Mutating a nanobody against Cas6

The target was the CRISPR-associated endoribonuclease Cas6 from Faecalibacterium.

Target sequence: MIQQLQLVLAPPTGVRVPQAWAYRLYGWLMAQLPADVGDALHLQGEHPIAHFLHFSPEKQALIWTVNLLDETVRQSVSPLLTSVKEIPLHESPLPVTEVRVSPAVSAVELIRFGRSYGESRAKLVFLSPCAFKQSGRYAIFPQETLLLQSLTAHWNAAFPEYALTDDDALLALQQGLHIVDYNLRTTRYPLKETRIPSFQGSVTVEAHLAPPLLELWNALLSFAPYGGVGIKTTLGMGGAVCSIGRTGAP

Starting nanobody, numbered sequentially along the chain: QVQLVETGGGLVQPGGSLRLSCTASGYTLSGSHANWVRQAPGKGLEWLSGINGSGSKTYYVDSVKGRFTISRDNAKNTLYLQMNSLQPDDTAVYFCARPEDDYTSGFGFIYWGQGTQVTVSS

Folding the sequences together gives this model.
Amino acid sequence: MIQQLQLVLAPPTGVRVPQAWAYRLYGWLMAQLPADVGDALHLQGEHPIAHFLHFSPEKQALIWTVNLLDETVRQSVSPLLTSVKEIPLHESPLPVTEVRVSPAVSAVELIRFGRSYGESRAKLVFLSPCAFKQSGRYAIFPQETLLLQSLTAHWNAAFPEYALTDDDALLALQQGLHIVDYNLRTTRYPLKETRIPSFQGSVTVEAHLAPPLLELWNALLSFAPYGGVGIKTTLGMGGAVCSIGRTGAP
Amino acid sequence: QVQLVETGGGLVQPGGSLRLSCTASGYTLSGSHANWVRQAPGKGLEWLSGINGSGSKTYYVDSVKGRFTISRDNAKNTLYLQMNSLQPDDTAVYFCARPEDDYTSGFGFIYWGQGTQVTVSS
Repeated sequence: MIQQLQLVLAPPTGVRVPQAWAYRLYGWLMAQLPADVGDALHLQGEHPIAHFLHFSPEKQALIWTVNLLDETVRQSVSPLLTSVKEIPLHESPLPVTEVRVSPAVSAVELIRFGRSYGESRAKLVFLSPCAFKQSGRYAIFPQETLLLQSLTAHWNAAFPEYALTDDDALLALQQGLHIVDYNLRTTRYPLKETRIPSFQGSVTVEAHLAPPLLELWNALLSFAPYGGVGIKTTLGMGGAVCSIGRTGAP
Repeated sequence: QVQLVETGGGLVQPGGSLRLSCTASGYTLSGSHANWVRQAPGKGLEWLSGINGSGSKTYYVDSVKGRFTISRDNAKNTLYLQMNSLQPDDTAVYFCARPEDDYTSGFGFIYWGQGTQVTVSS
């Protein structure tokens, strides 16, 4: 099962915490784990943690979102983060004023949601800088294929028992997804000695899909806030949320 | 400060009915999708039903379709779940949940109430 935690951070007055400090928070978190757990995570090609920092307009606060994408990591990290009061970064301790722990969810529940939430229109919002890598280059314009490939890859890593590997189904999904609206800007994500070219903002996707494929797409969309989108989700990139269907304003 | 408070749970016999209420404070519910979810003992979260901001569209998981009815009263800032034909496997803690702002994925960035216990037993 997978799980999301949100830590509300209260930097001292005058202390600025850029989104890229998610990398420092991750380094601190790894240092809190038993050495064998931390070493295993460093050796994996796909880390079972996706996380990012963002400012929440509703809470008027800096939030660290931490997604725990396998059972081993969930059991070792969730209790640690639930009890944390302050994160000691090198020059700026960060008080934690609230920890929100969502109930754990399974792939089965995400699939059931997708079957029941039969909307063909969804808005993806990138709360942290996002990029793809294509042919050795950064791709900073979201494309339907890149979105689908990234969500599928992250889903398969989190849920190997429910992996999406049917090439005909994946091709049909790709052909039925259309970006119909966007509000995007370019940005850069500083990571050590590099600045990764990225985008942020939102896209709206319409799905012209038969019901079984639409259900699958909506399951992937319900997963996006956990798995993130694009590259380096373990380093604070590609944090996303999804609004499936219309908000219902008259 | 955003708060969600669920009420209306209790003990019922199989085939019985309950009406759950969820009152929001610290924000206006009418602009948001809202959801009912439950957690049975020793299980993960199960999404049950959703409703859009105006109440014009409703969504149900197959296991509750036809038995449960989601509704909202935006003037009272309140969400409802009418549960009919209750069975023992409906026993769970029931939560109302919503995304942060207008964002929804069913399970990410959700405000949660404390929940209300529903127990179905003979």

Every structure and every change in binding described here came from prediction, with nothing measured.

Round 1. Asp101Gly removed a CDR3 carboxylate lying near the like charge of target Glu58, a residue that Asp101 also hydrogen-bonded through its backbone. In silico, the variant roughly matched the starting design, which remained the incumbent. Glycine kept the backbone bond, but contacts with target Tyr117 and Val105 were lost elsewhere, perhaps offsetting any relief from repulsion.

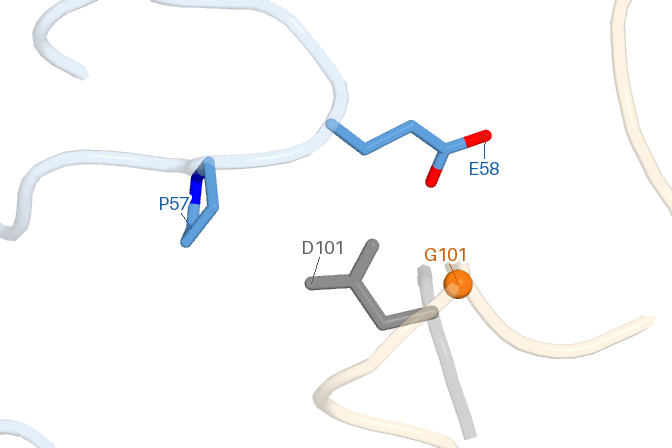
Asp101Gly beside target Pro57 and Glu58, with the old side chain in gray, the new in orange and target residues in blue. Here and below, any dashes link polar atoms that lie close in one sampled model; the description keeps to bonds found in a majority of the models.

Round 2. Phe109Gln put a polar amide in place of a CDR3 ring that only grazed target Gln4. The variant underperformed the incumbent badly in silico. It could not be placed reliably on Cas6, and so faint a contact does not explain the loss. The ring may have supported the loop's own shape.

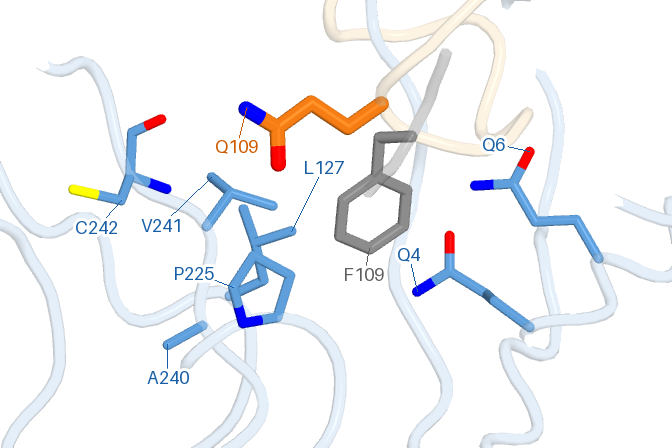
Phe109Gln overlaid on the earlier pose, near target Gln4, Gln6 and Pro225.

Round 3. Asp102Thr neutralized a CDR3 residue in marginal contact with target Ser243 and Thr247. It underperformed in silico and was set aside. No dependable pose emerged, so the contacts leave the cause open.

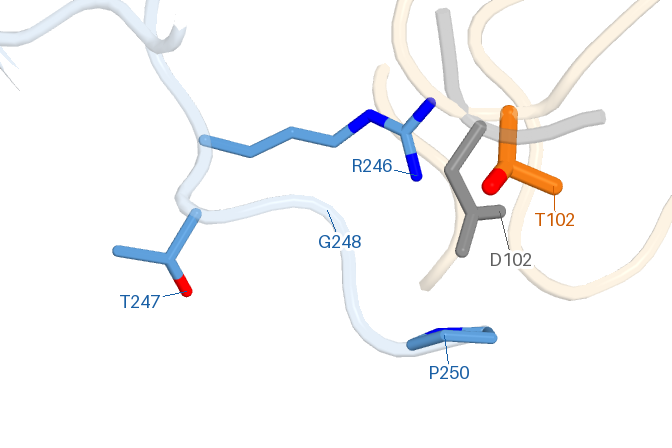
Asp102Thr with target Arg246, Thr247 and Gly248.

Round 4. Ser105Pro changed a CDR3 residue whose backbone hydrogen-bonded to that of target Cys242. This variant underperformed the incumbent by a wide margin in silico. Its placement was uncertain, but proline restricts backbone angles and lacks an amide hydrogen, and either property could have disturbed the loop.

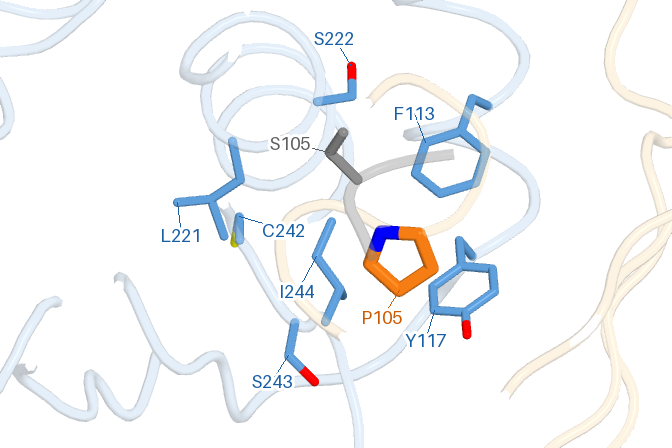
Ser105Pro overlaid on the earlier pose, near target Phe113, Cys242 and Ser243.

Round 5. Gly106Pro altered the next CDR3 residue, which had merely brushed target Phe113. It outperformed the incumbent in silico and took its place. The proline ring packed against Phe113, although binder Leu45 lost contact with target Val105. Adding nonpolar surface beside an aromatic ring probably helped, as glycine had offered almost none.

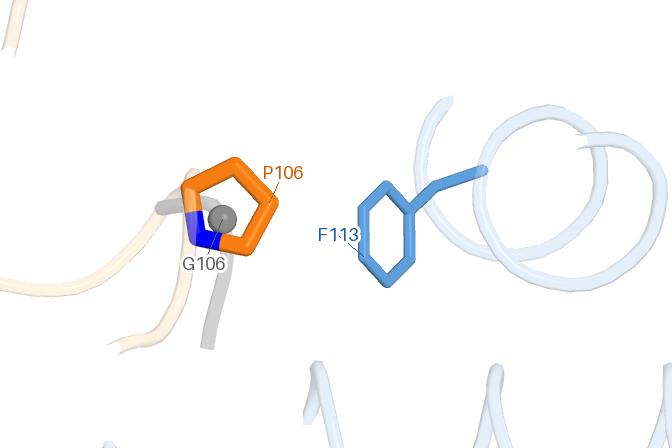
Gly106Pro beside target Phe113.

Round 6. Asp101Gly was tried again, now alongside Pro106, with the aspartate still close to target Glu58. The mutation outperformed the incumbent in silico and was carried forward. Glycine touched Glu58 only lightly, and binder Phe109 gained packing on target Pro225. Removing charge repulsion may have helped, but the tie in round 1 suggests that the benefit depended on the surrounding loop.

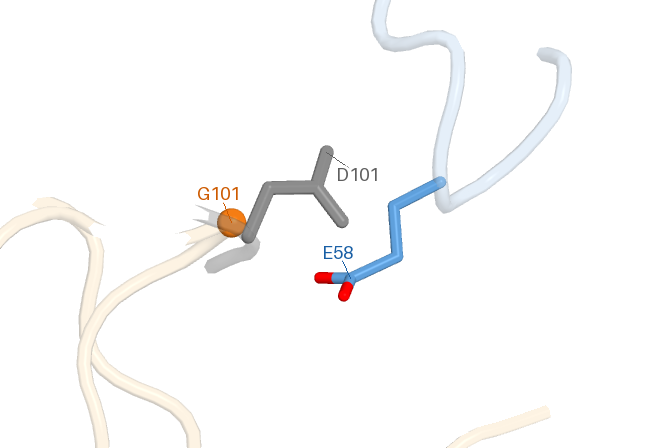
Asp101Gly beside target Glu58.

Round 7. Gly53Tyr + Ser54Thr + Tyr103Ser changed two CDR2 residues that skimmed target Gly248 and a CDR3 ring resting on target Val241 and Cys242. In silico, the combination underperformed the incumbent. Tyr53 reached target Arg246, Thr54 made no lasting contact, and Ser103 hydrogen-bonded to the Cys242 backbone. Losing the ring's packing plausibly outweighed these gains, though no mutation was tested alone.

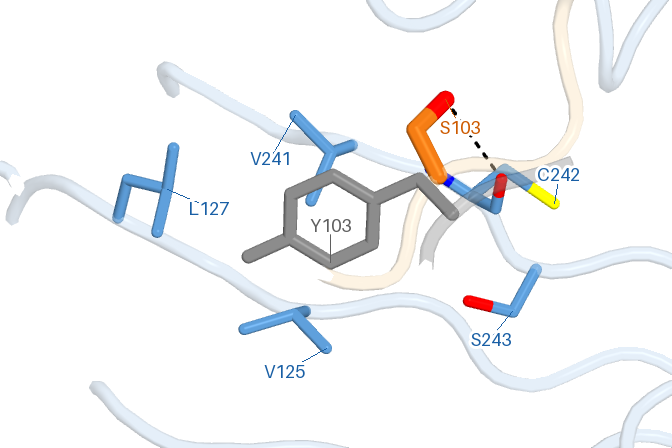
Tyr103Ser with target Val125, Val241 and Cys242.

Round 8. Tyr27His + Pro106Phe + Gly108Thr spanned CDR1 and CDR3. Tyr27 had grazed target Glu58, Pro106 had leaned on target Phe113, and the Gly108 backbone had hydrogen-bonded to target Tyr226. The trio outperformed in silico and became the incumbent. Phe106 packed against target Val105 and the helix residues Glu109, Leu110 and Phe113, while its backbone bonded to Tyr226. Thr108 lay against target Gln4 and Tyr226, and His27 had no steady partner. Elsewhere, binder Glu100 gained a hydrogen bond to target His54, and binder Thr104 reached Phe113. Fuller coverage of a largely hydrophobic patch is a likely reason, but the credit belongs to the set.

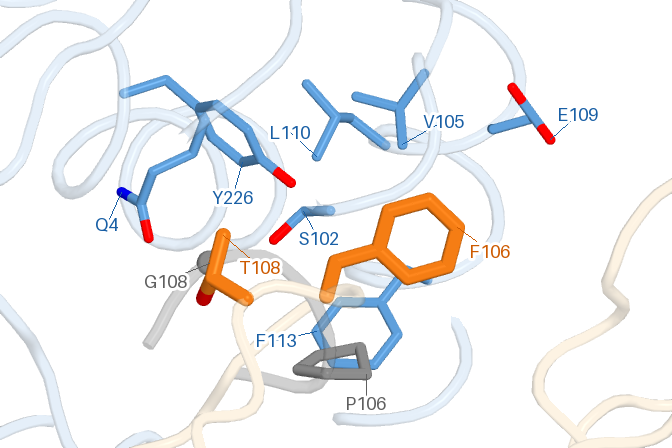
Pro106Phe + Gly108Thr among target Gln4, Val105, Leu110, Phe113 and Tyr226.

Round 9. Tyr103Asn replaced the ring covering target Val125, Val241 and Cys242 with a small amide. It underperformed the incumbent severely in silico. Asn103 retained only Val241, and binder Thr104 left target Phe113. New hydrogen bonds from neighboring binder residues to target Ser243 and Cys242 apparently could not substitute for a broad ring on these nonpolar strand residues.

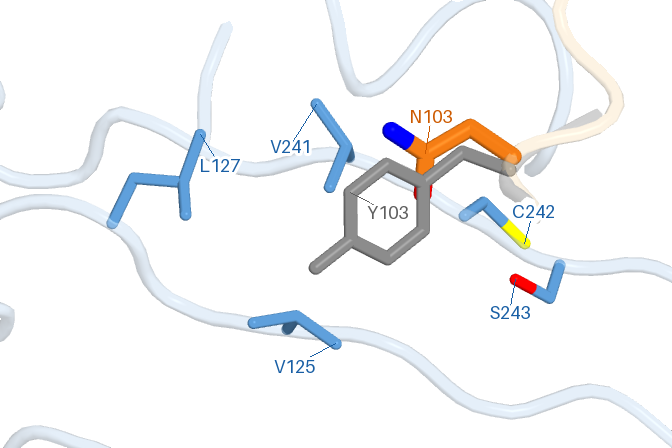
Tyr103Asn with target Val125, Val241 and Cys242.

Round 10. His27Tyr + Tyr103Asn + Thr104Ser reverted a position with no steady contact, again removed the ring on target Val125, Val241 and Cys242, and trimmed a methyl group. Thr104 had packed against target Phe113, Tyr117 and Ile244 and bonded to the backbones of Cys242 and Ile244. The result greatly underperformed the incumbent in silico. The pose shifted, and Asn103 and Ser104 made hydrogen bonds without the former packing. Since Tyr103Asn was very costly alone, the other mutations' effects remain unclear.

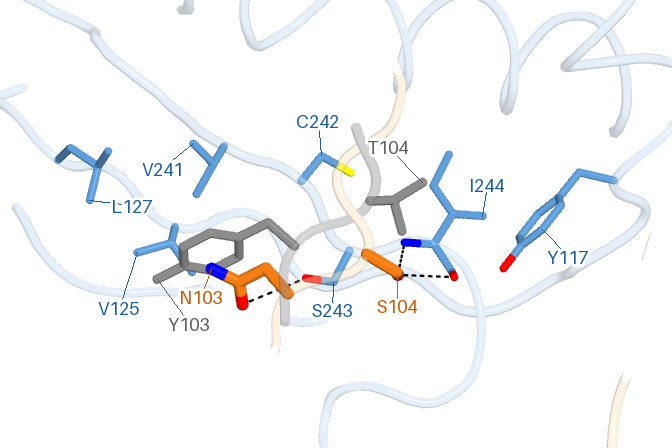
Tyr103Asn + Thr104Ser near target Tyr117, Val241, Ser243 and Ile244.

Round 11. Glu100Asp + Thr108Gly + Ile110Gly shortened three CDR3 residues. Glu100 had hydrogen-bonded to target His54 and Ser56, Thr108 had contacted target Gln4 and Tyr226, and Ile110 had rested on target Lys59 with a backbone bond to target Arg100. In silico, this set underperformed the incumbent heavily. Asp100 traded its hydrogen bonds for a salt bridge with Lys59, Gly108 bonded to Tyr226 through its backbone, and Gly110 scarcely reached Arg100. The combined loss of reach and packing probably exceeded the value of the new ion pair.

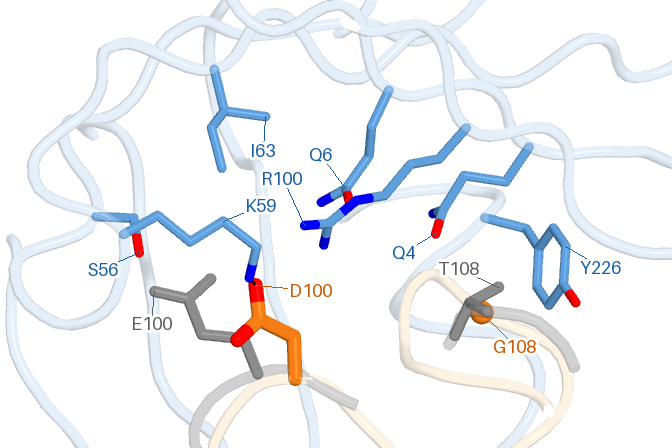
Glu100Asp + Thr108Gly with target Gln4, Ser56, Lys59 and Tyr226.

Round 12. Tyr59Leu + Phe106Tyr + Phe109Leu exchanged three aromatic residues. Tyr59 in CDR2 had lain on target Tyr117 and Glu119, Phe106 had covered the patch around target Leu110, and Phe109 had brushed target Gln6 and Arg100. The variant markedly underperformed the incumbent in silico. In a shifted pose, Leu59 kept only Tyr117, Tyr106 kept only target Phe113, and Leu109 had no stable contact. The added hydroxyl at 106 may have suited the nonpolar patch poorly, but the other mutations could equally be responsible.

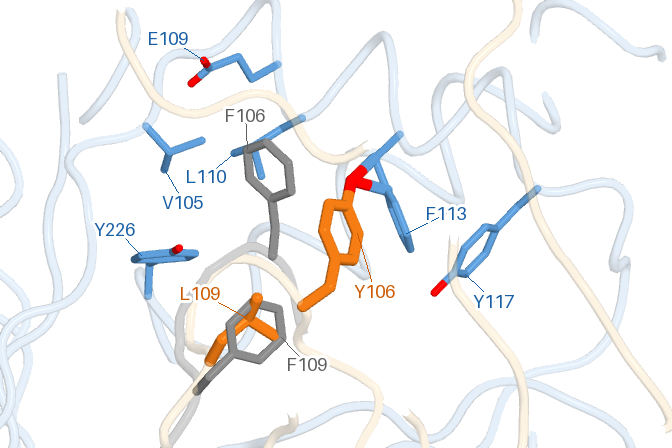
Phe106Tyr + Phe109Leu with target Val105, Glu109, Leu110 and Phe113.

Round 13. Arg98Asn removed the CDR3 charge that formed a salt bridge with target Glu58. On its own, it underperformed the incumbent by a large margin in silico. Asn98 made no persistent contact, binder Glu100 lost its bond to target His54, and binder Gly101 lost its backbone bond to Glu58. The long, positive arginine probably anchored this whole polar network.

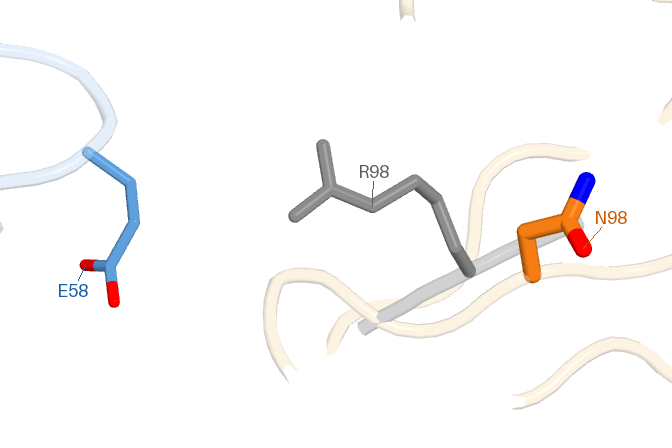
Arg98Asn and target Glu58.

Round 14. Tyr59Arg + Asp102Trp + Thr108Trp introduced a positive charge and two bulky rings. Tyr59 had contacted target Tyr117 and Glu119, the Asp102 backbone had bonded to target Ser243, and Thr108 had sat against target Gln4 and Tyr226. The design underperformed the incumbent drastically in silico. No trustworthy pose was found, so crowding by the tryptophans is only a guess.

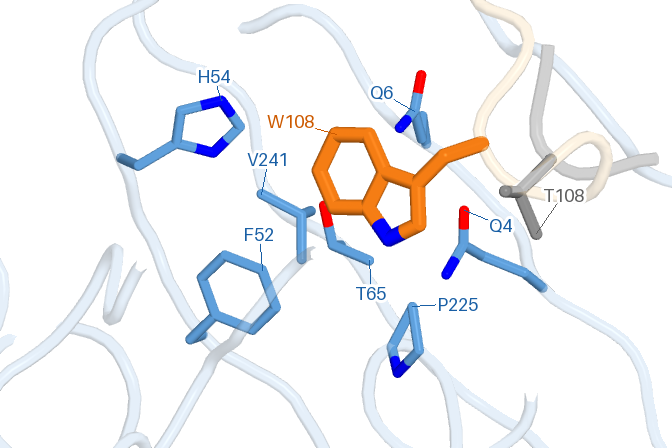
Thr108Trp near target Gln4, Gln6, His54 and Pro225.

Round 15. Ser105Pro returned, in a loop where the serine now just skimmed target Phe113. Once more it strongly underperformed the incumbent in silico. Pro105 packed on target Pro225, while binder Thr104 lost Phe113. This time the serine had no bond to target Cys242 to lose, so an unsuitable backbone constraint better accounts for both proline results.

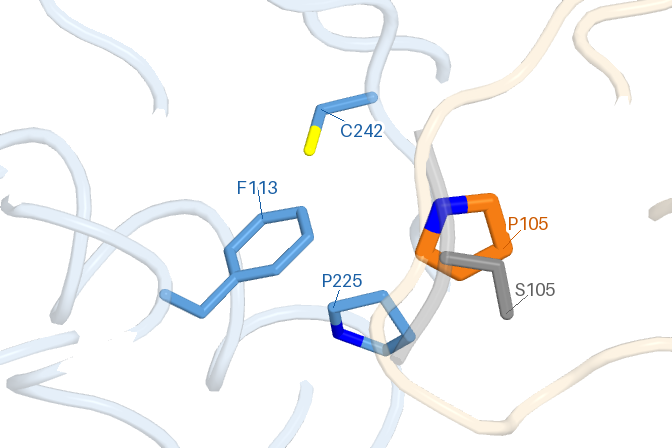
Ser105Pro with target Phe113, Pro225 and Cys242.

Round 16. Thr104Arg placed a long, charged side chain where threonine had nestled among target Phe113, Tyr117 and Ile244 and bonded to the target backbone. In silico, it underperformed the incumbent sharply. The pose moved, leaving Arg104 in only glancing contact with target Cys242, Ser243 and Ile244. The site probably had too little room for arginine.

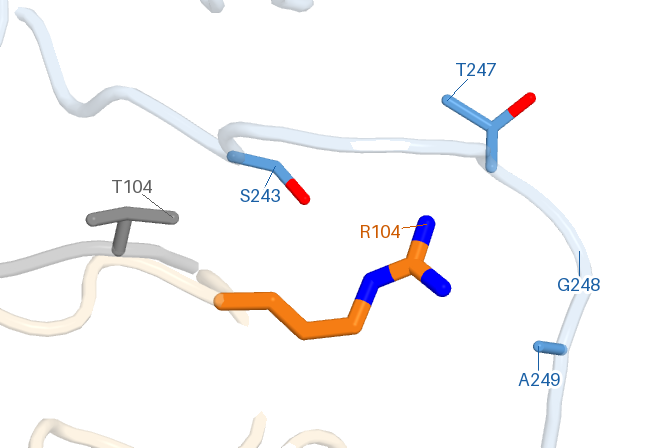
Thr104Arg near target Ser243, Thr247 and Gly248, with the old binder overlaid on the new pose.

Round 17. Ile110Phe enlarged the residue that packed on target Lys59 and bonded through its backbone to target Arg100. It underperformed in silico, and the incumbent stayed. Phe110 preserved both interactions and added packing on target Gln6 and Ile63, so the contacts do not explain the result. Touching more of the target did not guarantee better predicted binding.

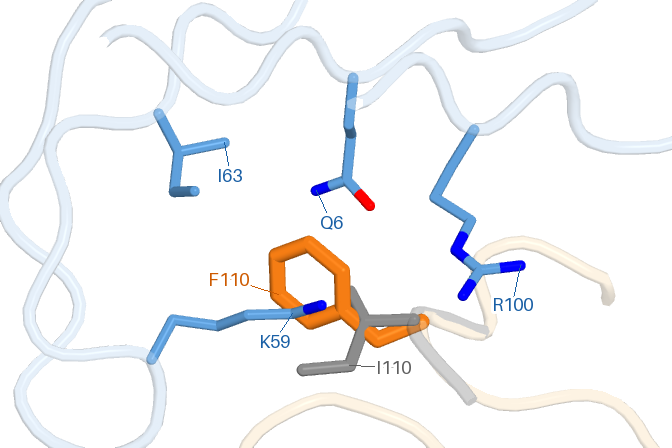
Ile110Phe among target Gln6, Lys59, Ile63 and Arg100.

The best design overall came from round 8. It carried Tyr27His + Asp101Gly + Gly106Phe + Gly108Thr relative to the start, which it far outperformed in silico, and its interface was predicted with confidence.

Final sequence: QVQLVETGGGLVQPGGSLRLSCTASGHTLSGSHANWVRQAPGKGLEWLSGINGSGSKTYYVDSVKGRFTISRDNAKNTLYLQMNSLQPDDTAVYFCARPEGDYTSFFTFIYWGQGTQVTVSS

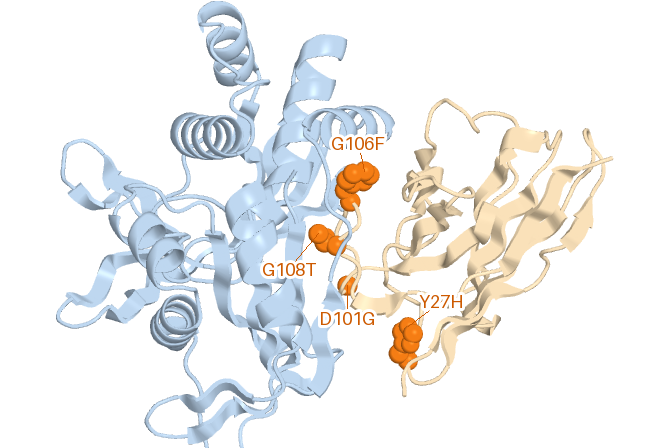
The final complex, with Cas6 in pale blue, the nanobody in pale orange and side chains that differ from the start as orange spheres.

The predictions favor a binder whose CDR3 covers two largely nonpolar areas of Cas6. On the binder, that means a tyrosine ring at 103 over target Val125 and Val241, and a compact threonine at 104 that both packs and bonds to the target backbone. It also means a nonpolar residue at 106 against target Phe113, with Phe106 and Thr108 favored as part of a set. At the polar edge, the predictions favor binder Arg98 paired with target Glu58 and, in the later loop, glycine over aspartate at 101. Binder Glu100 and Ile110 complete that edge. Outside CDR3, binder His33, Trp47, Lys57 and Tyr59 meet the target from Phe113 to Glu119, though none was tested alone.

The changes to avoid, by these predictions, are small polar residues at binder position 103, arginine at 104, proline at 105 and loss of the arginine at 98. Threonine at 102, glutamine at 109 and phenylalanine at 110 were also disfavored, for reasons the contacts did not reveal.